# Nanobody swaps against a Panicum hallii protease-family protein

The target was a protein from *Panicum hallii* with a ubiquitin-like protease family domain, and this sequence may cover just one domain: MEFSPKMVIAPVLIHWHWCMYVWDFGRNKIIVLDPMDMPLGEEYMATKHRHSVSIMRAAMQEAKQRYFPNTPANMETWGIEYLTVFEARQHYIRSVRHVLREIL

The starting binder was a 118-residue nanobody (VHH): QVKLEESGGGLVQAGGSLRLSCAASGSTSSISNMGWFRQAPGKEREFVADIFFSDGDTYYADSVKGRFTIYRDNYKNTVYLQMNSLKPEDTAVYYCNAYDRERRQRYWGQGTQVTVSS

The predicted pose of the binder on its target:
Amino acid sequence: MEFSPKMVIAPVLIHWHWCMYVWDFGRNKIIVLDPMDMPLGEEYMATKHRHSVSIMRAAMQEAKQRYFPNTPANMETWGIEYLTVFEARQHYIRSVRHVLREIL
Amino acid sequence: QVKLEESGGGLVQAGGSLRLSCAASGSTSSISNMGWFRQAPGKEREFVADIFFSDGDTYYADSVKGRFTIYRDNYKNTVYLQMNSLKPEDTAVYYCNAYDRERRQRYWGQGTQVTVSS
Repeated sequence: MEFSPKMVIAPVLIHWHWCMYVWDFGRNKIIVLDPMDMPLGEEYMATKHRHSVSIMRAAMQEAKQRYFPNTPANMETWGIEYLTVFEARQHYIRSVRHVLREIL
Repeated sequence: QVKLEESGGGLVQAGGSLRLSCAASGSTSSISNMGWFRQAPGKEREFVADIFFSDGDTYYADSVKGRFTIYRDNYKNTVYLQMNSLKPEDTAVYYCNAYDRERRQRYWGQGTQVTVSS
């Protein structure tokens, strides 16, 4: 049986507010959604999320290696994209809005 | 509403130090974090430092890490930015920022000028 997700979504609680990380397998990207702080820009977002993204990247790579060793994905090489404007938000908000409704 | 007042800016020679203050007043009970951004002429506003009230965790832009320290006075909704080893590149208007979690609203101060001469 072939594992072939288009996206994997993880909610993350940071300083008592919910954020969301998306592994986009079509783009080989980790997408960071932080509804409270994204307006502060990419440098702020990168700095705030650096540690948490590092942990979640390693955990997802370990889960992939453990359960789907033949799937060719190396998330250690994936870039990180921080959503910082409303326009960029629409591509992922529509994809994950049922989960965002629970969090928001 | 939250009102932010910055102070402590001024003119200083390279290698010197300044301490900025930002006092929050009004309905401040649900402020989750406060921080500093700066804007030099002709440039976009950029992140400097931030502190979260829940756990005291701090974040710094790479360009200031090791030179600037943000900290909070627990008795007065006031945050400080201690700026050491100042460089001409640090010249900017420094803006205080606060987020109110319950009102879901971000507030900005009017800014304080920092000028570092060589």

The site on the target comprised a His15–Trp16–His17 stretch, a loop bearing Pro35, Met36 and Asp37, and helical residues from Pro39 to Arg50. The nanobody began with CDR2 against His15, CDR3 around the Met36 loop, and aromatic framework residues covering Leu40 and Tyr44.

All structures and binding outcomes here were computed, not measured. Numbering runs sequentially along each chain and follows no antibody scheme. Every swap was in the nanobody, and each trial was built on and compared with the working design, the best one up to that point.

## CDR2 and CDR3 around the Met36 loop

Trial 1 changed phenylalanine 52 to tyrosine in CDR2 and left predicted affinity about the same. Phe52 had rested against the target's His15 and Lys48. Tyrosine kept His15, reached Met36, and hydrogen-bonded to Asp37, Tyr44 and Lys48. Those bonds may only have repaid the cost of taking a hydroxyl out of water, and the swap was not kept.

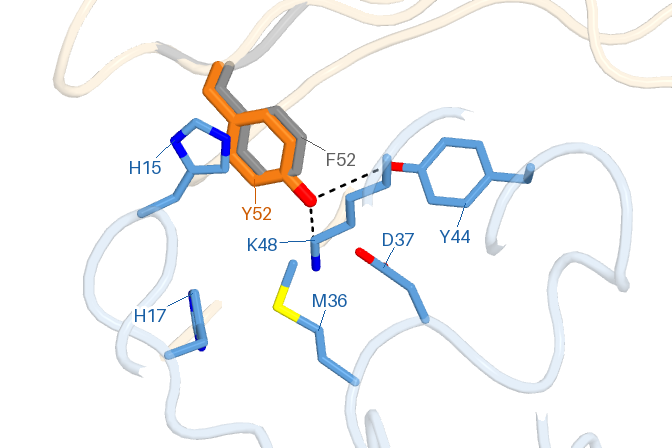
Phenylalanine 52 to tyrosine near His15, Asp37, Tyr44 and Lys48, with the old side chain gray, the new one orange and target residues blue. Only one of the repeated predictions is pictured each time, with dashes for its possible hydrogen bonds; a bond that most other predictions lack is treated as absent in the text.

Trial 2, asparagine 97 to methionine in CDR3, gave a poorer predicted binder. Asn97 had only grazed the target's Leu40, and the variant could not be placed reliably on the target. So slight a contact does not explain the loss.

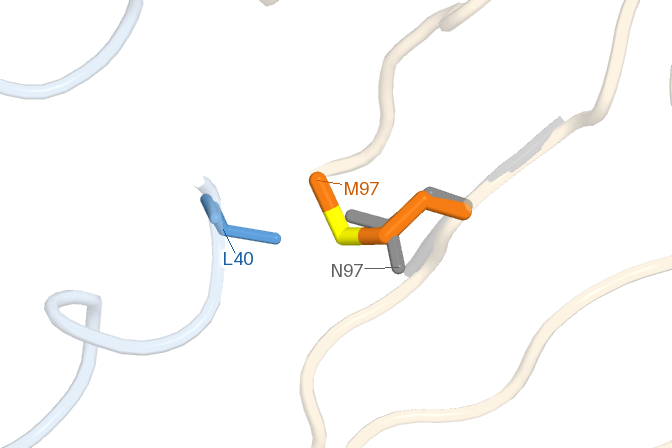
Asparagine 97 to methionine beside the target's Leu40.

Trial 3 paired tyrosine 99 to methionine with arginine 104 to tyrosine, both in CDR3, and was expected to enhance affinity. Met99 lay against the target's Met36, as Tyr99 had. Arg104 had lacked a stable partner, whereas Tyr104 settled against the target's Pro35 and hydrogen-bonded to its backbone. Aromatic rings often sit well on proline, but this trial could not separate the swaps. Both entered the working design.

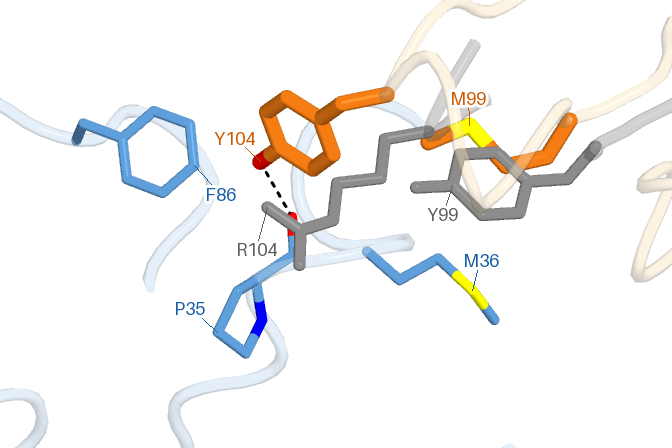
Tyrosine 99 to methionine and arginine 104 to tyrosine, with the target's Pro35, Met36 and Phe86.

Trial 4 combined phenylalanine 52 to tyrosine with tyrosine 104 to arginine, producing a poorer predicted binder. Tyr52 formed the same hydrogen bonds as before, while Arg104 gave up Pro35 and merely brushed the target's C-terminal residues. Since Tyr52 had been neutral in the starting design, losing Tyr104 was the likelier cause.

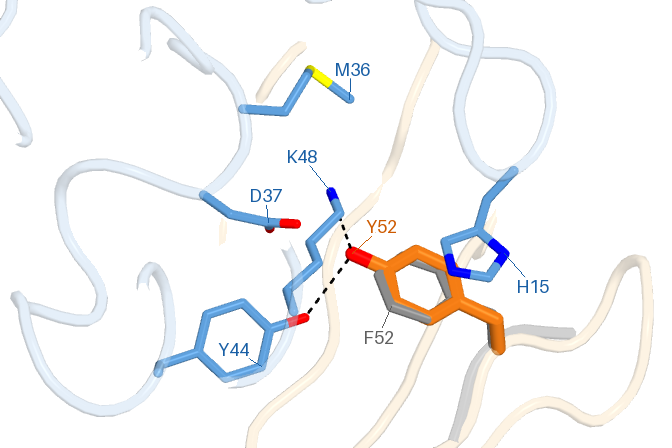
Phenylalanine 52 to tyrosine, with the target's His15, Met36, Asp37, Tyr44 and Lys48.

## The His15 and Asp37 sides of the site

In trial 5, aspartate 55 to proline in CDR2 and arginine 106 to glutamine in CDR3 were together expected to reduce affinity. Proline lost Asp55's hydrogen bond to the target's His15. Arg106 had formed a salt bridge with the target's Asp37, bonded to the Met36 backbone and lain along Leu40; the shorter, neutral glutamine made only glancing contact. The binder's Arg101 picked up a salt bridge to Asp37, apparently without making up the difference.

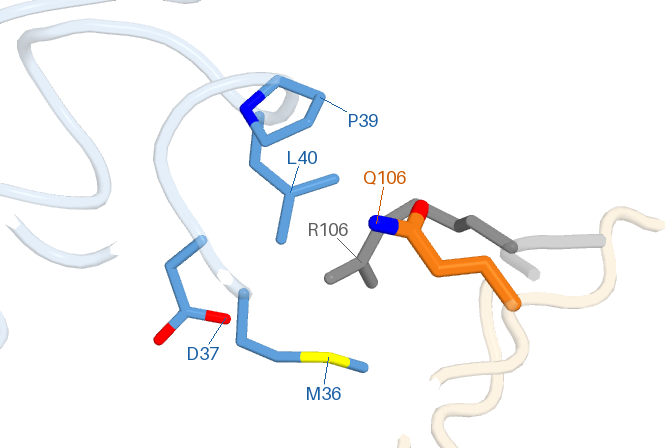
Arginine 106 to glutamine, with the target's Met36, Asp37, Pro39 and Leu40.

Trial 6 changed tyrosine 59 to alanine in CDR2, and the result was a poorer predicted binder. The tyrosine had spanned the target's His15, Thr47 and Lys48 and hydrogen-bonded to His15. Alanine reached only Thr47. Although the binder's Phe53 and Ser54 found new contacts at Trp16 and His15, these seemingly could not replace a ring linking loop and helix.

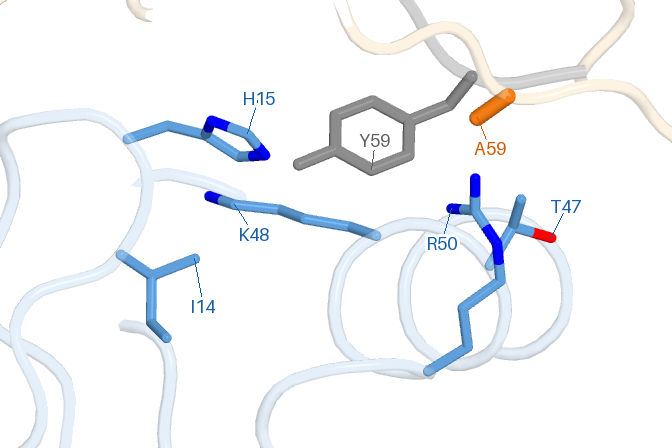
Tyrosine 59 to alanine, with the target's His15, Thr47 and Lys48.

Trial 7, tyrosine 104 to leucine with arginine 106 to asparagine, was expected to reduce affinity. Leucine has no polar side-chain group and only skimmed the target's Pro35 and Met36. Asparagine kept Leu40 but lost the Asp37 salt bridge and the bond to the Met36 backbone. Either swap could have loosened CDR3's hold on this loop.

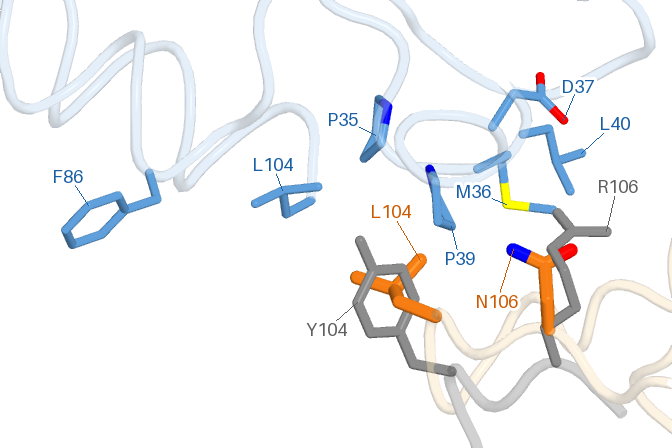
Tyrosine 104 to leucine and arginine 106 to asparagine, with the target's Pro35, Met36, Asp37 and Leu40.

Trial 8 brought together aspartate 57 to proline in CDR2 and arginine 106 to tryptophan, making a far poorer predicted binder. Asp57 had leaned on the target's His15, and Arg106 had engaged Met36, Asp37 and Leu40. No dependable arrangement of the complex emerged. Proline may have distorted CDR2, or the bulky, uncharged tryptophan may have fitted badly beside Asp37.

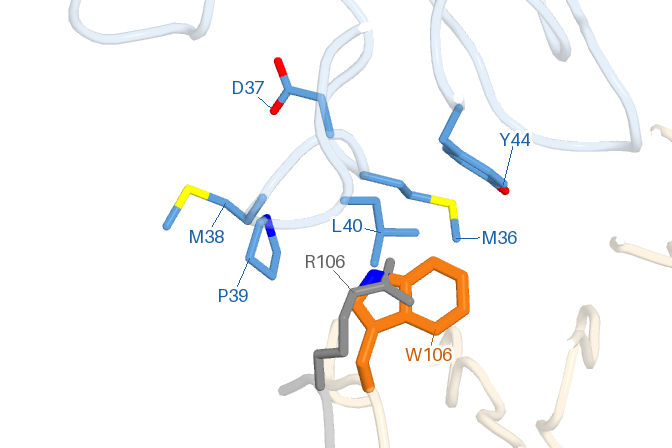
Arginine 106 to tryptophan, with the target's Met36, Asp37, Leu40 and Tyr44.

## Around His17, Met36 and the helical face

With trial 9, arginine 101 to glutamine in CDR3, predicted affinity was essentially unchanged. In the working design, Arg101 had lain against the target's His17 and hydrogen-bonded to it. Glutamine just grazed Met36, suggesting that the arginine's contact contributed little. The swap was not carried forward.

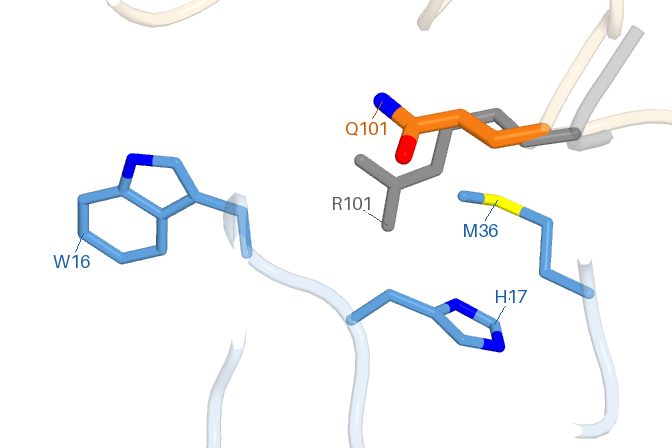
Arginine 101 to glutamine, with the target's Trp16, His17 and Met36.

Trial 10 changed serine 32 to isoleucine in CDR1 and yielded a poorer predicted binder. Isoleucine kept serine's contact with the target's Met36 and added His17. However, the binder's Phe52 lost Met36, and Arg106 lost its bond to that residue's backbone. The branched side chain may have crowded the loop away from its other partners.

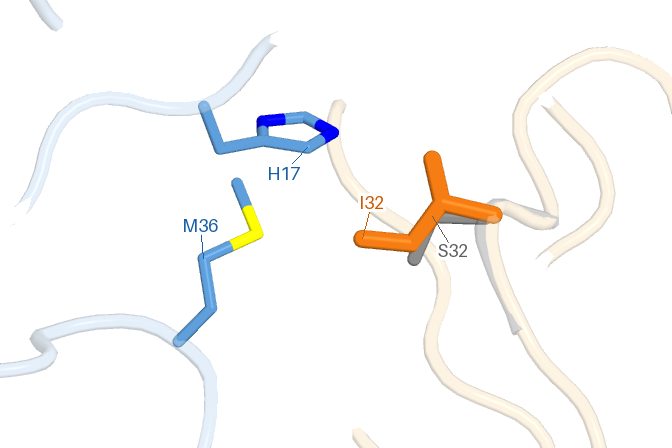
Serine 32 to isoleucine, with the target's His17 and Met36.

Trial 11 joined serine 32 to asparagine with aspartate 50 to tryptophan in CDR2, a pair expected to reduce affinity. Asn32 still met the target's Met36. Trp50 covered Leu40 and Tyr44 but lacked the hydrogen bond that Asp50 had made to Tyr44. Either that loss or crowding from the larger side chains could have outweighed the added nonpolar contact.

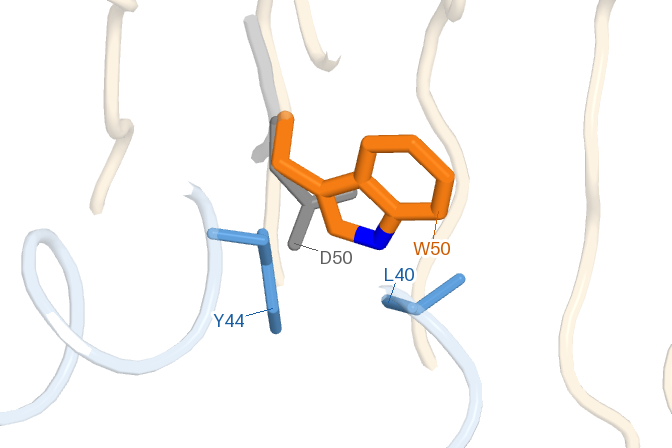
Aspartate 50 to tryptophan, with the target's Leu40 and Tyr44.

In trial 12, tyrosine 59 to asparagine gave a far poorer predicted binder. The modelled complex was too uncertain to assign contacts. Like alanine, asparagine lacks the reach and flat surface that probably let tyrosine span the target's His15, Thr47 and Lys48. The contacts do not show why it fared worse than alanine.

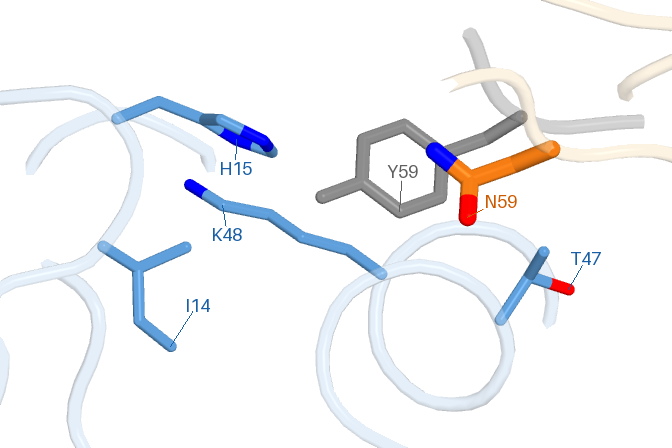
Tyrosine 59 to asparagine, with the target's His15, Thr47 and Lys48.

Trial 13, asparagine 33 to histidine in CDR1, was expected to enhance affinity. Histidine preserved asparagine's hydrogen bond to the target's Asp37 and also lay against Met36, a contact the binder's Phe52 gave up. The ring plausibly helped by adding surface while keeping the polar partner. The binder's Lys65 also no longer sat near the target's like-charged Arg50. His33 joined the working design.

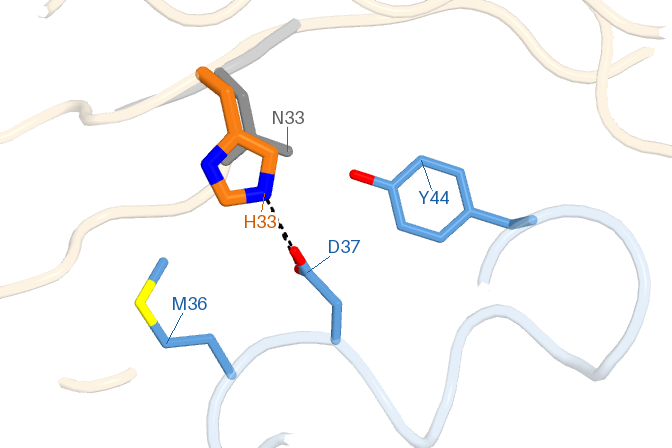
Asparagine 33 to histidine, with the target's Met36, Asp37 and Tyr44.

## The histidine stretch and the CDR3 contacts

Trial 14 combined serine 32 to glycine with serine 54 to aspartate in CDR2, giving a better predicted binder. Ser32 had by then only brushed the target's His17 and Met36, and glycine made no lasting contact. Asp54 turned serine's faint touch on the target's His15 and Trp16 into close contact, and took over hydrogen bonding to His15 from the binder's Asp55. A carboxylate suits a histidine donor, though glycine may also have given CDR1 room. Both swaps were kept.

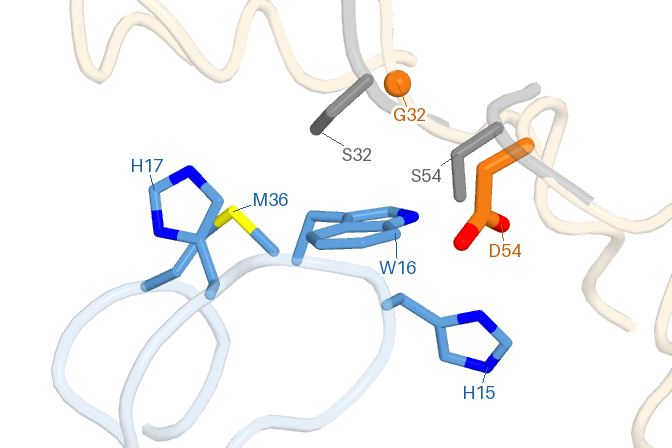
Serine 32 to glycine and serine 54 to aspartate, with the target's His15, Trp16, His17 and Met36.

Trial 15, aspartate 54 to serine with arginine 106 to lysine, was expected to reduce affinity. Ser54 fell back to faint contact with the target's His15 and Trp16, and the binder's Asp55 resumed its bond to His15. Lysine kept the positive charge but turned to the target's Pro39 and its backbone, leaving Met36, Asp37 and Leu40. Charge alone did not reproduce arginine's contacts, although the reversal at 54 could also explain the outcome.

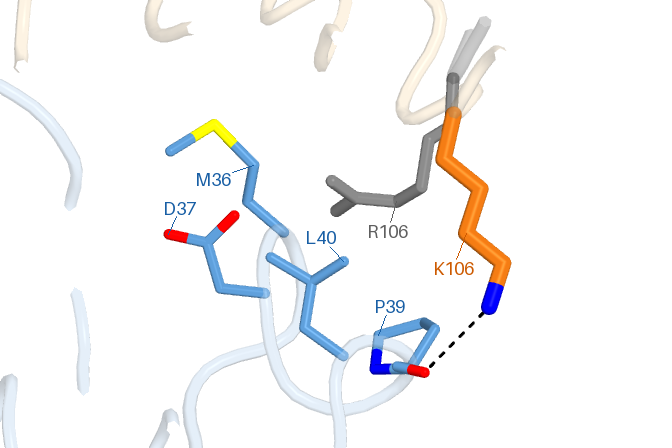
Arginine 106 to lysine, with the target's Met36, Asp37, Pro39 and Leu40.

Trial 16 paired arginine 101 to tyrosine with arginine 106 to valine and made a poorer predicted binder. Position 101 shifted from the target's His17 to Met36, and the binder's Tyr104 lost a hydrogen bond it had acquired to His17. Valine, short and nonpolar, retained only a light touch on Leu40. Losing Arg106's polar contacts was a plausible cause, but it was not isolated.

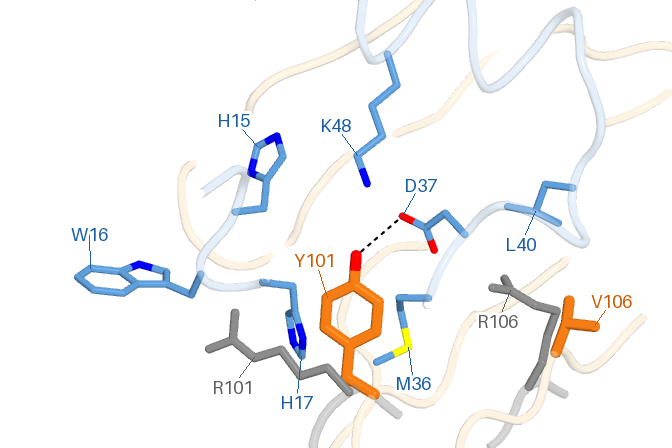
Arginine 101 to tyrosine and arginine 106 to valine, with the target's His17, Met36, Asp37 and Leu40.

In trial 17, aspartate 50 to asparagine and tyrosine 104 to phenylalanine were expected to reduce affinity. Asn50 stayed against the target's Tyr44 but no longer hydrogen-bonded to it. Phe104, lacking the hydroxyl, left His17 and rested on Pro35 and Met36. Both swaps roughly preserved shape, which pointed to the lost polar interactions without showing which mattered more.

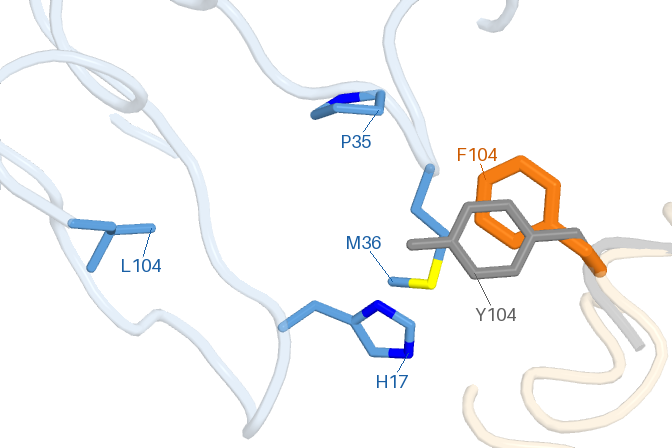
Tyrosine 104 to phenylalanine, with the target's His17, Pro35 and Met36.

## The resulting interface

The best design overall came from trial 14. It was a far better predicted binder than the start, with a confidently modelled interface, and carried Gly32, His33, Asp54, Met99 and Tyr104.

Its sequence was: QVKLEESGGGLVQAGGSLRLSCAASGSTSSIGHMGWFRQAPGKEREFVADIFFDDGDTYYADSVKGRFTIYRDNYKNTVYLQMNSLKPEDTAVYYCNAMDRERYQRYWGQGTQVTVSS

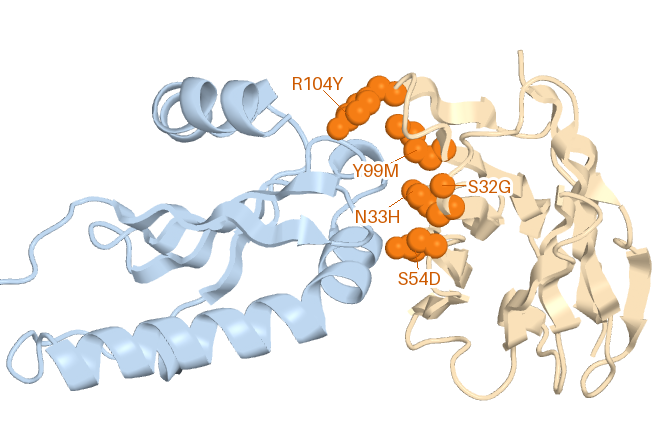
The whole final complex, with the target pale blue, the binder pale orange and side chains that differ from the start as orange spheres.

At the target's Met36 loop, the predictions favored histidine at binder position 33 for Asp37, and arginine at 106 to reach Asp37, the Met36 backbone and Leu40 together. Every variant without Arg106 was a poorer predicted binder, though each carried a second swap. Tyrosine at 104, lying against the target's His17 and Met36, was also preferred, while the benefit of the binder's Met99 was never isolated.

Around the target's His15 and the helical face, the clearest preference was for tyrosine at binder position 59. Aspartates at 54 and 50, bonding to the target's His15 and Tyr44 respectively, were supported only by paired swaps. The binder's Phe37, Phe47 and Trp108 covered the helical face and were never varied. Position 52 tolerated tyrosine, and 101 tolerated glutamine.

The predictions argued against short side chains at binder position 59, bulk at 32 and methionine at 97, and gave no support to proline at 55 or 57. Overall, they favored side chains that combined close contact with a hydrogen bond, and disfavored giving up a polar partner for extra nonpolar surface.